Target: YokE-like PH domain-containing protein, from Micromonosporaceae: MDVFSRTFLPATSEAGLAIPVVSRHMPVLRRCVTPEETTVLVTRCQRPATPMAGAFLLLLTNRRLVISREGRLLRRAQLHLSAPLRELTNVIWISDERAPAIELAVTGVDGIRERFWIPLPDQFRVRHVDALLSHAFRPRTGEATPYYPAPRSARGRTSTRTLAPT

Starting nanobody, numbered sequentially from its first residue: QVQLQESGGGLVQAGGSLRLSCAASGTTISTYTMGWYRQAPGKQREWVAGITPHGWTDYADFVKGRFTISRDNAKNTVFLQMNSLKPEDTAVYYCNRILPGGKDPDGPWGKGTQVTVSS

Predicted complex (target, then binder):
Amino acid sequence: MDVFSRTFLPATSEAGLAIPVVSRHMPVLRRCVTPEETTVLVTRCQRPATPMAGAFLLLLTNRRLVISREGRLLRRAQLHLSAPLRELTNVIWISDERAPAIELAVTGVDGIRERFWIPLPDQFRVRHVDALLSHAFRPRTGEATPYYPAPRSARGRTSTRTLAPT
Amino acid sequence: QVQLQESGGGLVQAGGSLRLSCAASGTTISTYTMGWYRQAPGKQREWVAGITPHGWTDYADFVKGRFTISRDNAKNTVFLQMNSLKPEDTAVYYCNRILPGGKDPDGPWGKGTQVTVSS
Repeated sequence: MDVFSRTFLPATSEAGLAIPVVSRHMPVLRRCVTPEETTVLVTRCQRPATPMAGAFLLLLTNRRLVISREGRLLRRAQLHLSAPLRELTNVIWISDERAPAIELAVTGVDGIRERFWIPLPDQFRVRHVDALLSHAFRPRTGEATPYYPAPRSARGRTSTRTLAPT
Repeated sequence: QVQLQESGGGLVQAGGSLRLSCAASGTTISTYTMGWYRQAPGKQREWVAGITPHGWTDYADFVKGRFTISRDNAKNTVFLQMNSLKPEDTAVYYCNRILPGGKDPDGPWGKGTQVTVSS
């Protein structure tokens, strides 16, 4: 079993993802990653600003972010976003331990701003996922230091070009 | 403790406009995703619109294009501009925090503000 599979399956269990959900999303997620990629996080997410339950699965590996969308009537999932981490700019997330949830915002090379709301079961999982995001999006050697410290509940990686929150 | 006070409702003819306000006290709402809900007689309360701390908005399909949610964090207040009102919009309107994952807000509700749209 390859590195991706060995790290992905435990991550789905840790996230409490049901086997039917994983089965619907796995084919599209696997096409986006190499066998050597390590799964950092897999979790449900949704559009922000609405209480409606999510239709997305978020996969973060050591190399890329992949978002897949649930099909209607439990059909196989479709790809929404796949991008190498190095191509994402203005990556910001806001942790809310009382929701509990994290809102993640990223900008791709096409300039399109994407936002996802990640519901989580408790404040401990919020802190854990916050730490995973901090590690995955840590500044590279030689990048500019973030120009403002984020509030404790808001974090991000500043690109060398522009910080453009929305 | 936490209190939410909705205002700005009233009686208006179809096609008219109203602007609702929601003032919060006992907590600072600037870090919350806030929204508007409505409840017509004999119906369940339903979500209408939401706004994140950073100003991203979303709307229920039945109000899209007619309603605009906004916020003023300095005044700890959320607004709902309601245009092109229809008799179907008649309801008591409430603001509250929006929780993800299909959860209902578990905090206090205000008394709401009545909106009545006549034919």

Every structure and every verdict on binding below was computed from predicted models; nothing was measured in a laboratory.

**Mutant 1: G to Y at position 101**

The parent sequence here was the starting nanobody. G101 sat in CDR3, and with no side chain it offered the target only a backbone H-bond to Q46, on a strand. The swap put a large aromatic ring with a hydroxyl group at this spot.

The swap was strongly favored by the calculation, and Y101 was carried forward into the parent sequence. Its side chain packed on the target's R44, C45, Q46, A55 and P119 and formed H-bonds to the backbone of R44 and C45, while the backbone H-bond to Q46 remained. A broad, partly polar side chain probably filled space that glycine had left empty. That gain seems to have outweighed the loss of a backbone H-bond between the binder's G102 and the target's P51.

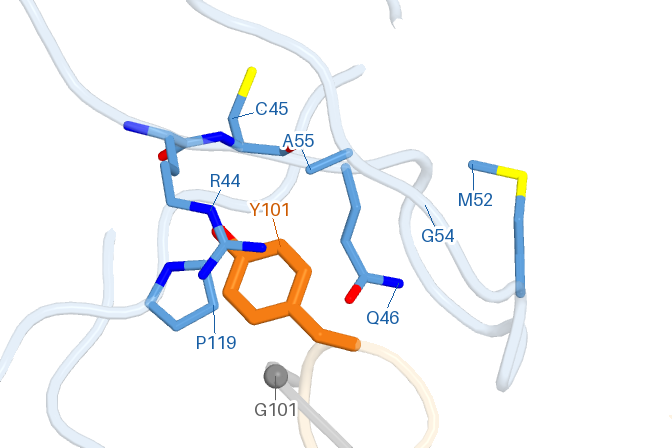
Close-up of G to Y at position 101, with the old side chain in gray, the new one in orange and target residues including R44, Q46 and P119 in blue. Dashes in these pictures mark polar contacts in a single prediction; only those that persist from model to model count as bonds in the text.

**Mutant 2: Y to R at position 101**

This swap replaced the new tyrosine with arginine, which is also long but is positively charged and not aromatic. In the parent sequence, Y101 packed on five target residues and its side chain formed H-bonds to the backbone of R44 and C45.

Predicted affinity fell sharply, so Y101 stayed. R101 kept only the backbone H-bond to Q46. Length alone was evidently not enough in the model, and the positive charge of the target's R44 nearby may have made arginine a poor guest.

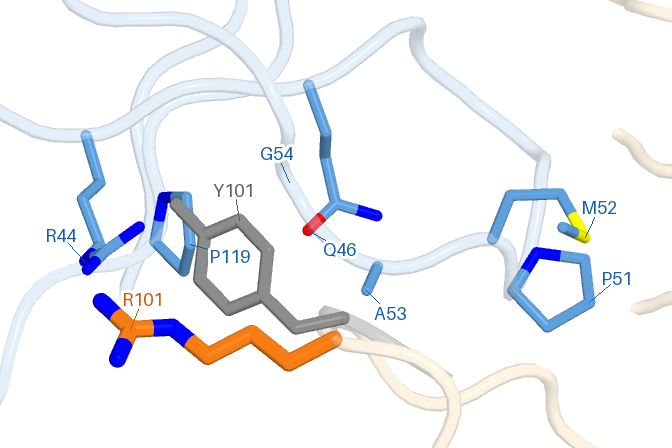
Close-up of Y to R at position 101, with the target's R44, Q46 and P119 among the residues drawn.

**Mutant 3: I to H at position 98**

I98, also in CDR3, packed on the target's T50 and P51, in a loop. The swap exchanged its greasy side chain for a polar ring.

This change was predicted to be highly deleterious, and I98 was kept. The model no longer settled on a dependable placement for the nanobody, so there were no new contacts to read. A plausible reason is that histidine, being more polar, was a weaker partner for the nonpolar surface around P51.

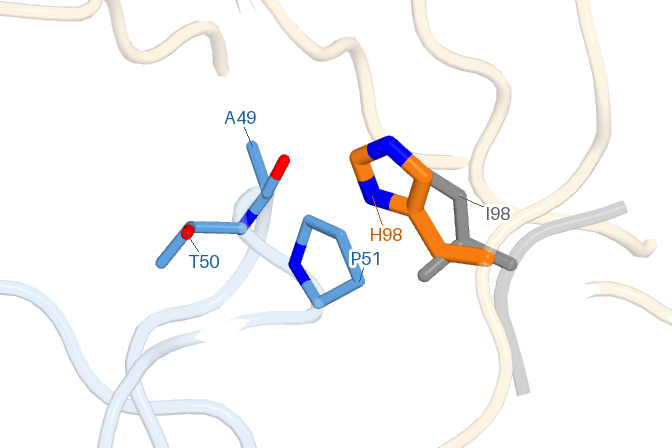
Close-up of I to H at position 98, facing the target's A49, T50 and P51.

**Mutant 4: Y to V at position 101**

Position 101 changed again, this time from tyrosine to valine, which is nonpolar but much smaller and has no hydroxyl. Y101 still had the contacts described for the first mutant.

The swap was expected to hurt binding badly, and the parent sequence was unchanged. V101 packed on the target's Q46 and A55 and held the backbone H-bond to Q46, but it no longer reached R44, C45 or P119. Elsewhere, H54 gained an H-bond to D96. The likeliest reason for the drop is size: valine was too short to cover what tyrosine had covered.

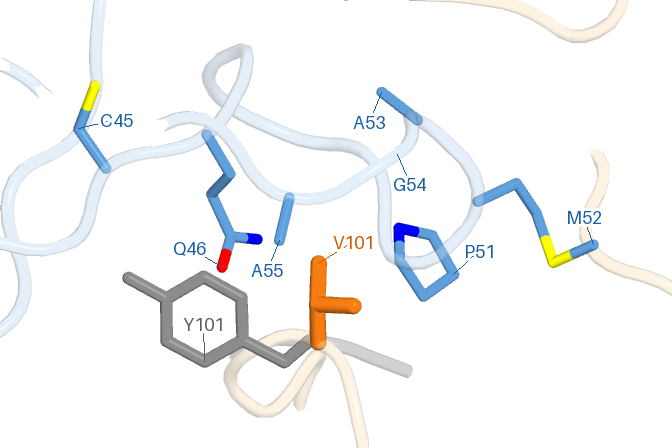
Close-up of Y to V at position 101, with the target's C45, Q46 and A55 among the residues drawn.

**Mutant 5: W to N at position 56**

W56, in CDR2, lay across the target's P48, E103, L104, A105 and R115. Asparagine is small and polar, able to form H-bonds but not to spread over a surface.

The calculation strongly disfavored the swap, and W56 remained. N56 did form an H-bond to E103, and the neighboring H54 formed one to D96, yet all of the tryptophan's packing was gone. Those polar gains probably could not repay the loss of such a large aromatic surface.

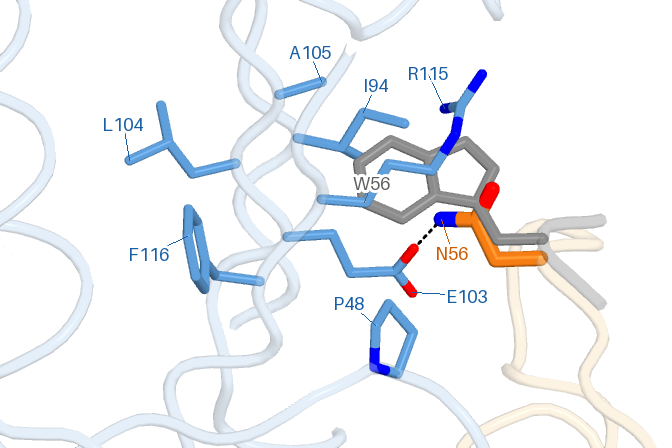
Close-up of W to N at position 56, with the target's P48, E103, L104 and R115 among the residues drawn.

**Mutant 6: T to M at position 33**

T33, in CDR1, was close to the target's A49 and W117 but made only slight contact with them. Methionine is longer, more flexible and nonpolar.

The swap was expected to help, by a clear margin though a smaller one than the first mutant's, and M33 joined Y101 in the parent sequence. M33 packed on P48 and W117. The binder's T52 and P53 also came to rest on W117, while P100 let go of it. The extra nonpolar reach probably suited this proline and tryptophan surface.

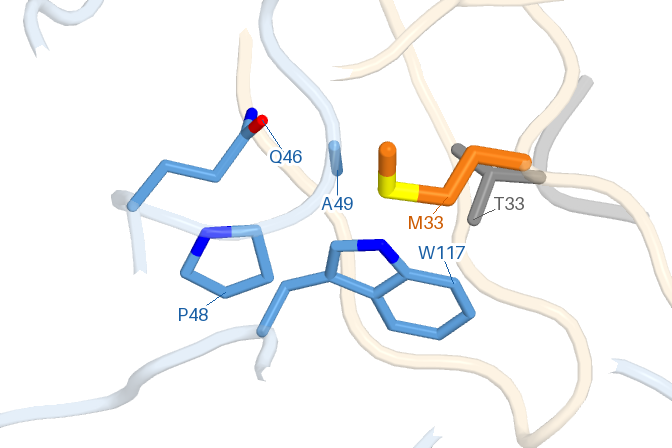
Close-up of T to M at position 33, beside the target's Q46, P48, A49 and W117.

**Mutant 7: P to S at position 100**

P100, in CDR3 just before Y101, packed on the target's P119. Serine is smaller and polar.

Predicted affinity dropped by a wide margin, and P100 was retained. The model gave no trustworthy position for the nanobody on the target, so the cause cannot be read from contacts. Loss of the nonpolar match with P119 may have contributed.

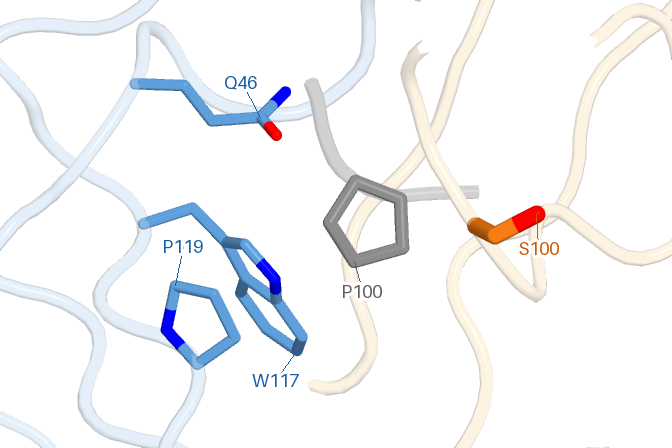
Close-up of P to S at position 100, laid onto the earlier design's pose, with the target's Q46, W117 and P119.

**Mutant 8: I to S at position 98**

With M33 in place, I98 packed on the target's A49 as well as T50 and P51. This swap cut the side chain down to a small, polar one.

It was predicted to be severely deleterious, and I98 stayed in the parent sequence. S98 only grazed A49 and lost touch with T50 and P51. M33 picked up contact with A49, but W56 lost P48. Serine was probably both too small and too polar to replace isoleucine here.

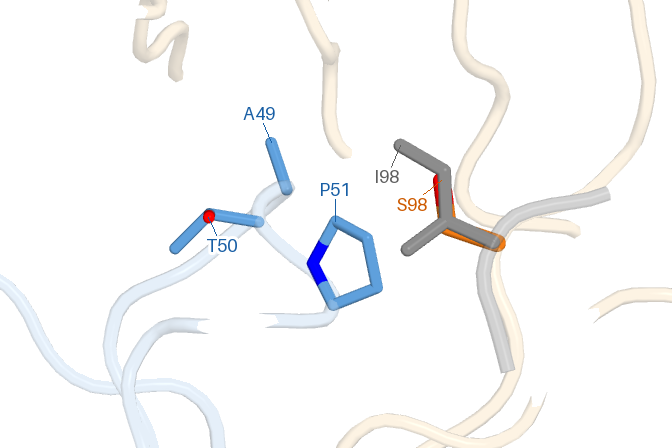
Close-up of I to S at position 98, facing the target's A49, T50 and P51.

**Mutant 9: I to L at position 98**

Leucine has the same size and greasiness as isoleucine and differs only in where its chain branches. I98 still packed on A49, T50 and P51.

The swap was disfavored by the calculation, though less severely than histidine or serine, and the parent sequence kept I98. L98 packed on the same three target residues. The one listed loss was M33's contact with P48, so the contacts do not fully explain the result. The model may have been sensitive to side-chain shape at this position.

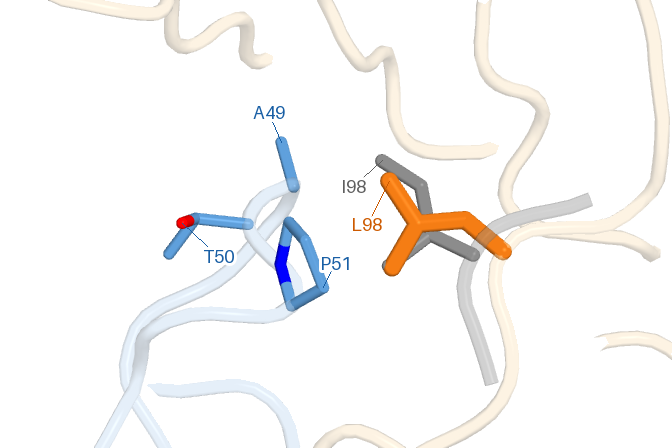
Close-up of I to L at position 98, facing the target's A49, T50 and P51.

**Mutant 10: H to R at position 54**

H54, in CDR2, packed on the target's I94, E103 and T158, and its backbone formed an H-bond to E103. Arginine is longer and carries a full positive charge.

Predicted affinity fell heavily, and H54 was kept. No reliable placement emerged from the model. Since E103 is negatively charged, charge alone would not have foretold this, and the contacts leave the cause open.

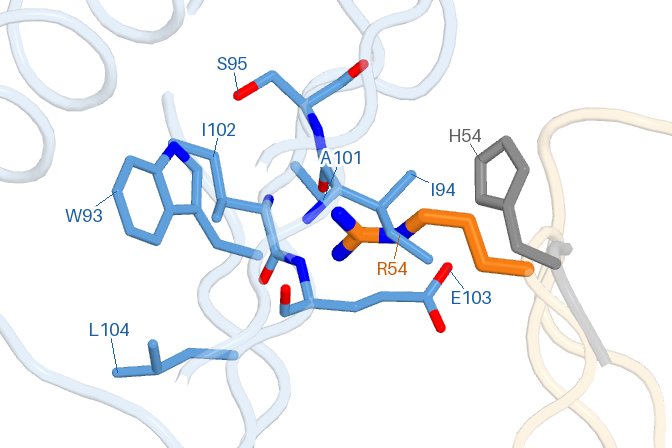
Close-up of H to R at position 54, laid onto the earlier design's pose, with the target's I94, E103 and L104 among the residues drawn.

**Mutant 11: Y to S at position 101**

Serine keeps a hydroxyl but has no ring. In the current parent sequence, Y101 packed on R44, C45, Q46, A55 and P119, with a side-chain H-bond to the backbone of R44 and a backbone H-bond to Q46.

The outcome was expected to be much poorer binding, and Y101 stayed. S101 held no lasting contact with the target. A hydroxyl without the bulk of the ring was apparently not enough.

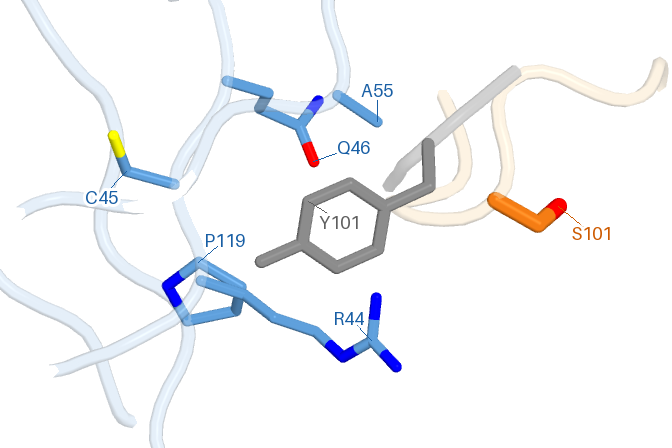
Close-up of Y to S at position 101, with the target's R44, C45, Q46, A55 and P119.

**Mutant 12: W to F at position 56**

Phenylalanine is aromatic like tryptophan, but smaller. W56 packed on P48, E103, L104, A105 and R115.

The swap was predicted to be deleterious, though not as drastically as asparagine, and W56 remained. F56 packed on P48, A49 and R115 but lost E103, L104 and A105, and the backbone H-bond from H54 to E103 disappeared too. The smaller ring probably covered too little of the target.

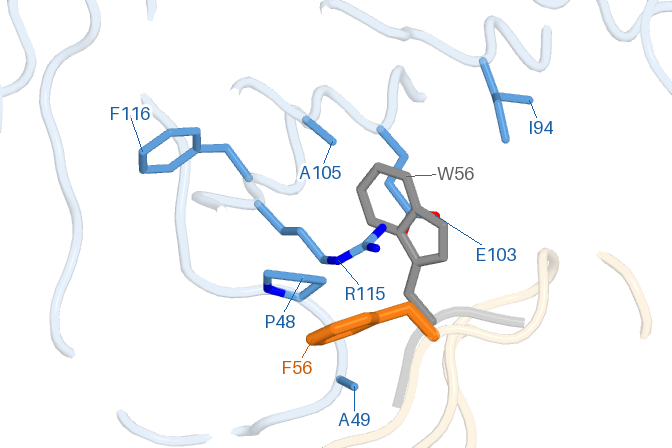
Close-up of W to F at position 56, with the target's P48, A49, E103 and R115 among the residues drawn.

**Mutant 13: Y to G at position 101**

This swap restored the starting residue at position 101, now alongside M33, and removed the whole tyrosine side chain with its contacts.

The calculation disfavored it strongly, and Y101 was retained. G101 kept no steady contact with the target, not even the backbone H-bond to Q46. The tyrosine side chain still appeared to matter with M33 present.

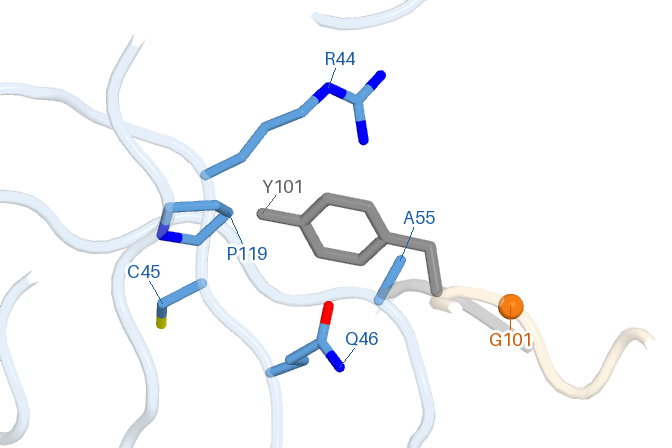
Close-up of Y to G at position 101, with the target's R44, C45, Q46, A55 and P119.

**Mutant 14: I to H at position 98**

Histidine returned at position 98, this time with M33 present and with I98 packing on A49, T50 and P51.

Predicted affinity again fell far below that of the parent sequence, which kept I98. As before, the model offered no dependable pose. Histidine's polarity remains the likely problem beside this largely nonpolar patch.

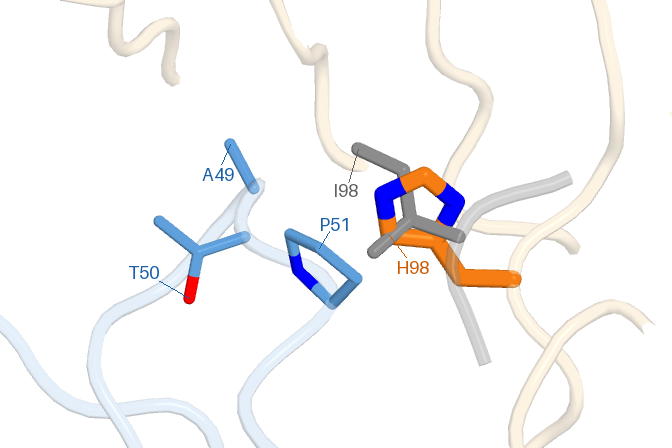
Close-up of I to H at position 98, facing the target's A49, T50 and P51.

**Mutant 15: Y to R at position 101**

Arginine, too, was tried a second time at position 101, now with M33 present. Y101 had the same contacts as in the serine and glycine mutants' parent.

The swap was expected to hurt greatly, and Y101 stayed. R101 packed only on R44 and kept the backbone H-bond to Q46. Its positive charge lay close to that of R44, and this repulsion probably added to the lost packing.

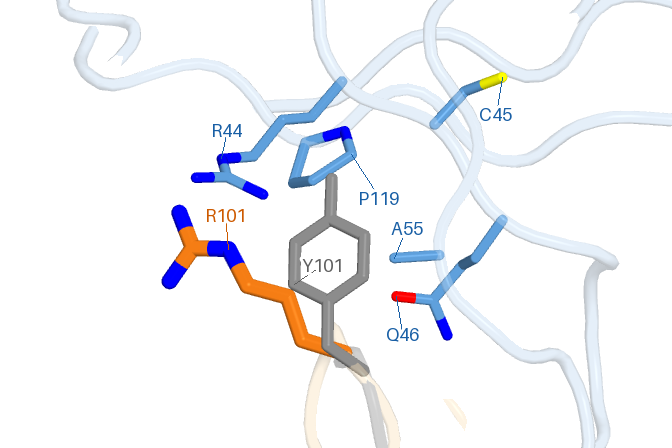
Close-up of Y to R at position 101, with the target's R44, C45, Q46, A55 and P119.

**What this target wants from a binder**

The best design overall was the starting nanobody with Y101 and M33, and it was predicted to bind far better than the start: QVQLQESGGGLVQAGGSLRLSCAASGTTISTYMMGWYRQAPGKQREWVAGITPHGWTDYADFVKGRFTISRDNAKNTVFLQMNSLKPEDTAVYYCNRILPYGKDPDGPWGKGTQVTVSS

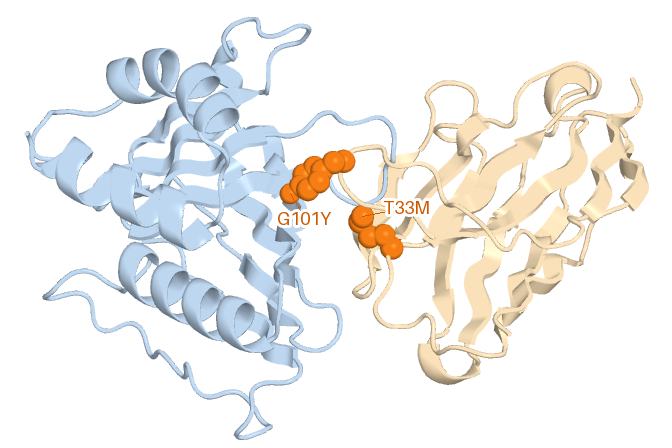
The whole final complex, with the target in pale blue, the binder in pale orange and the side chains that differ from the start as orange spheres.

The predictions favored a mostly nonpolar, aromatic-rich binding face. Position 101 called for tyrosine, whose ring and hydroxyl together served the strand at R44 to Q46 and nearby A55 and P119. Valine, serine and glycine were too small, and arginine brought unwanted positive charge near R44.

Position 98 favored isoleucine against A49, T50 and P51. Polar replacements were costly, and even leucine was disfavored, for reasons the contacts leave unclear. Position 56 favored the full breadth of tryptophan over P48, L104, A105 and R115; phenylalanine fell short and asparagine fell further. At position 33, methionine was favored over threonine beside P48 and W117.

Evidence was thinner at positions 100 and 54, where only one replacement each was tried. Proline was favored over serine near P119, and histidine over arginine near I94, E103 and T158. Overall, the predictions advise against trimming the large side chains, placing polar groups against the A49 to P51 loop, or adding positive charge beside R44.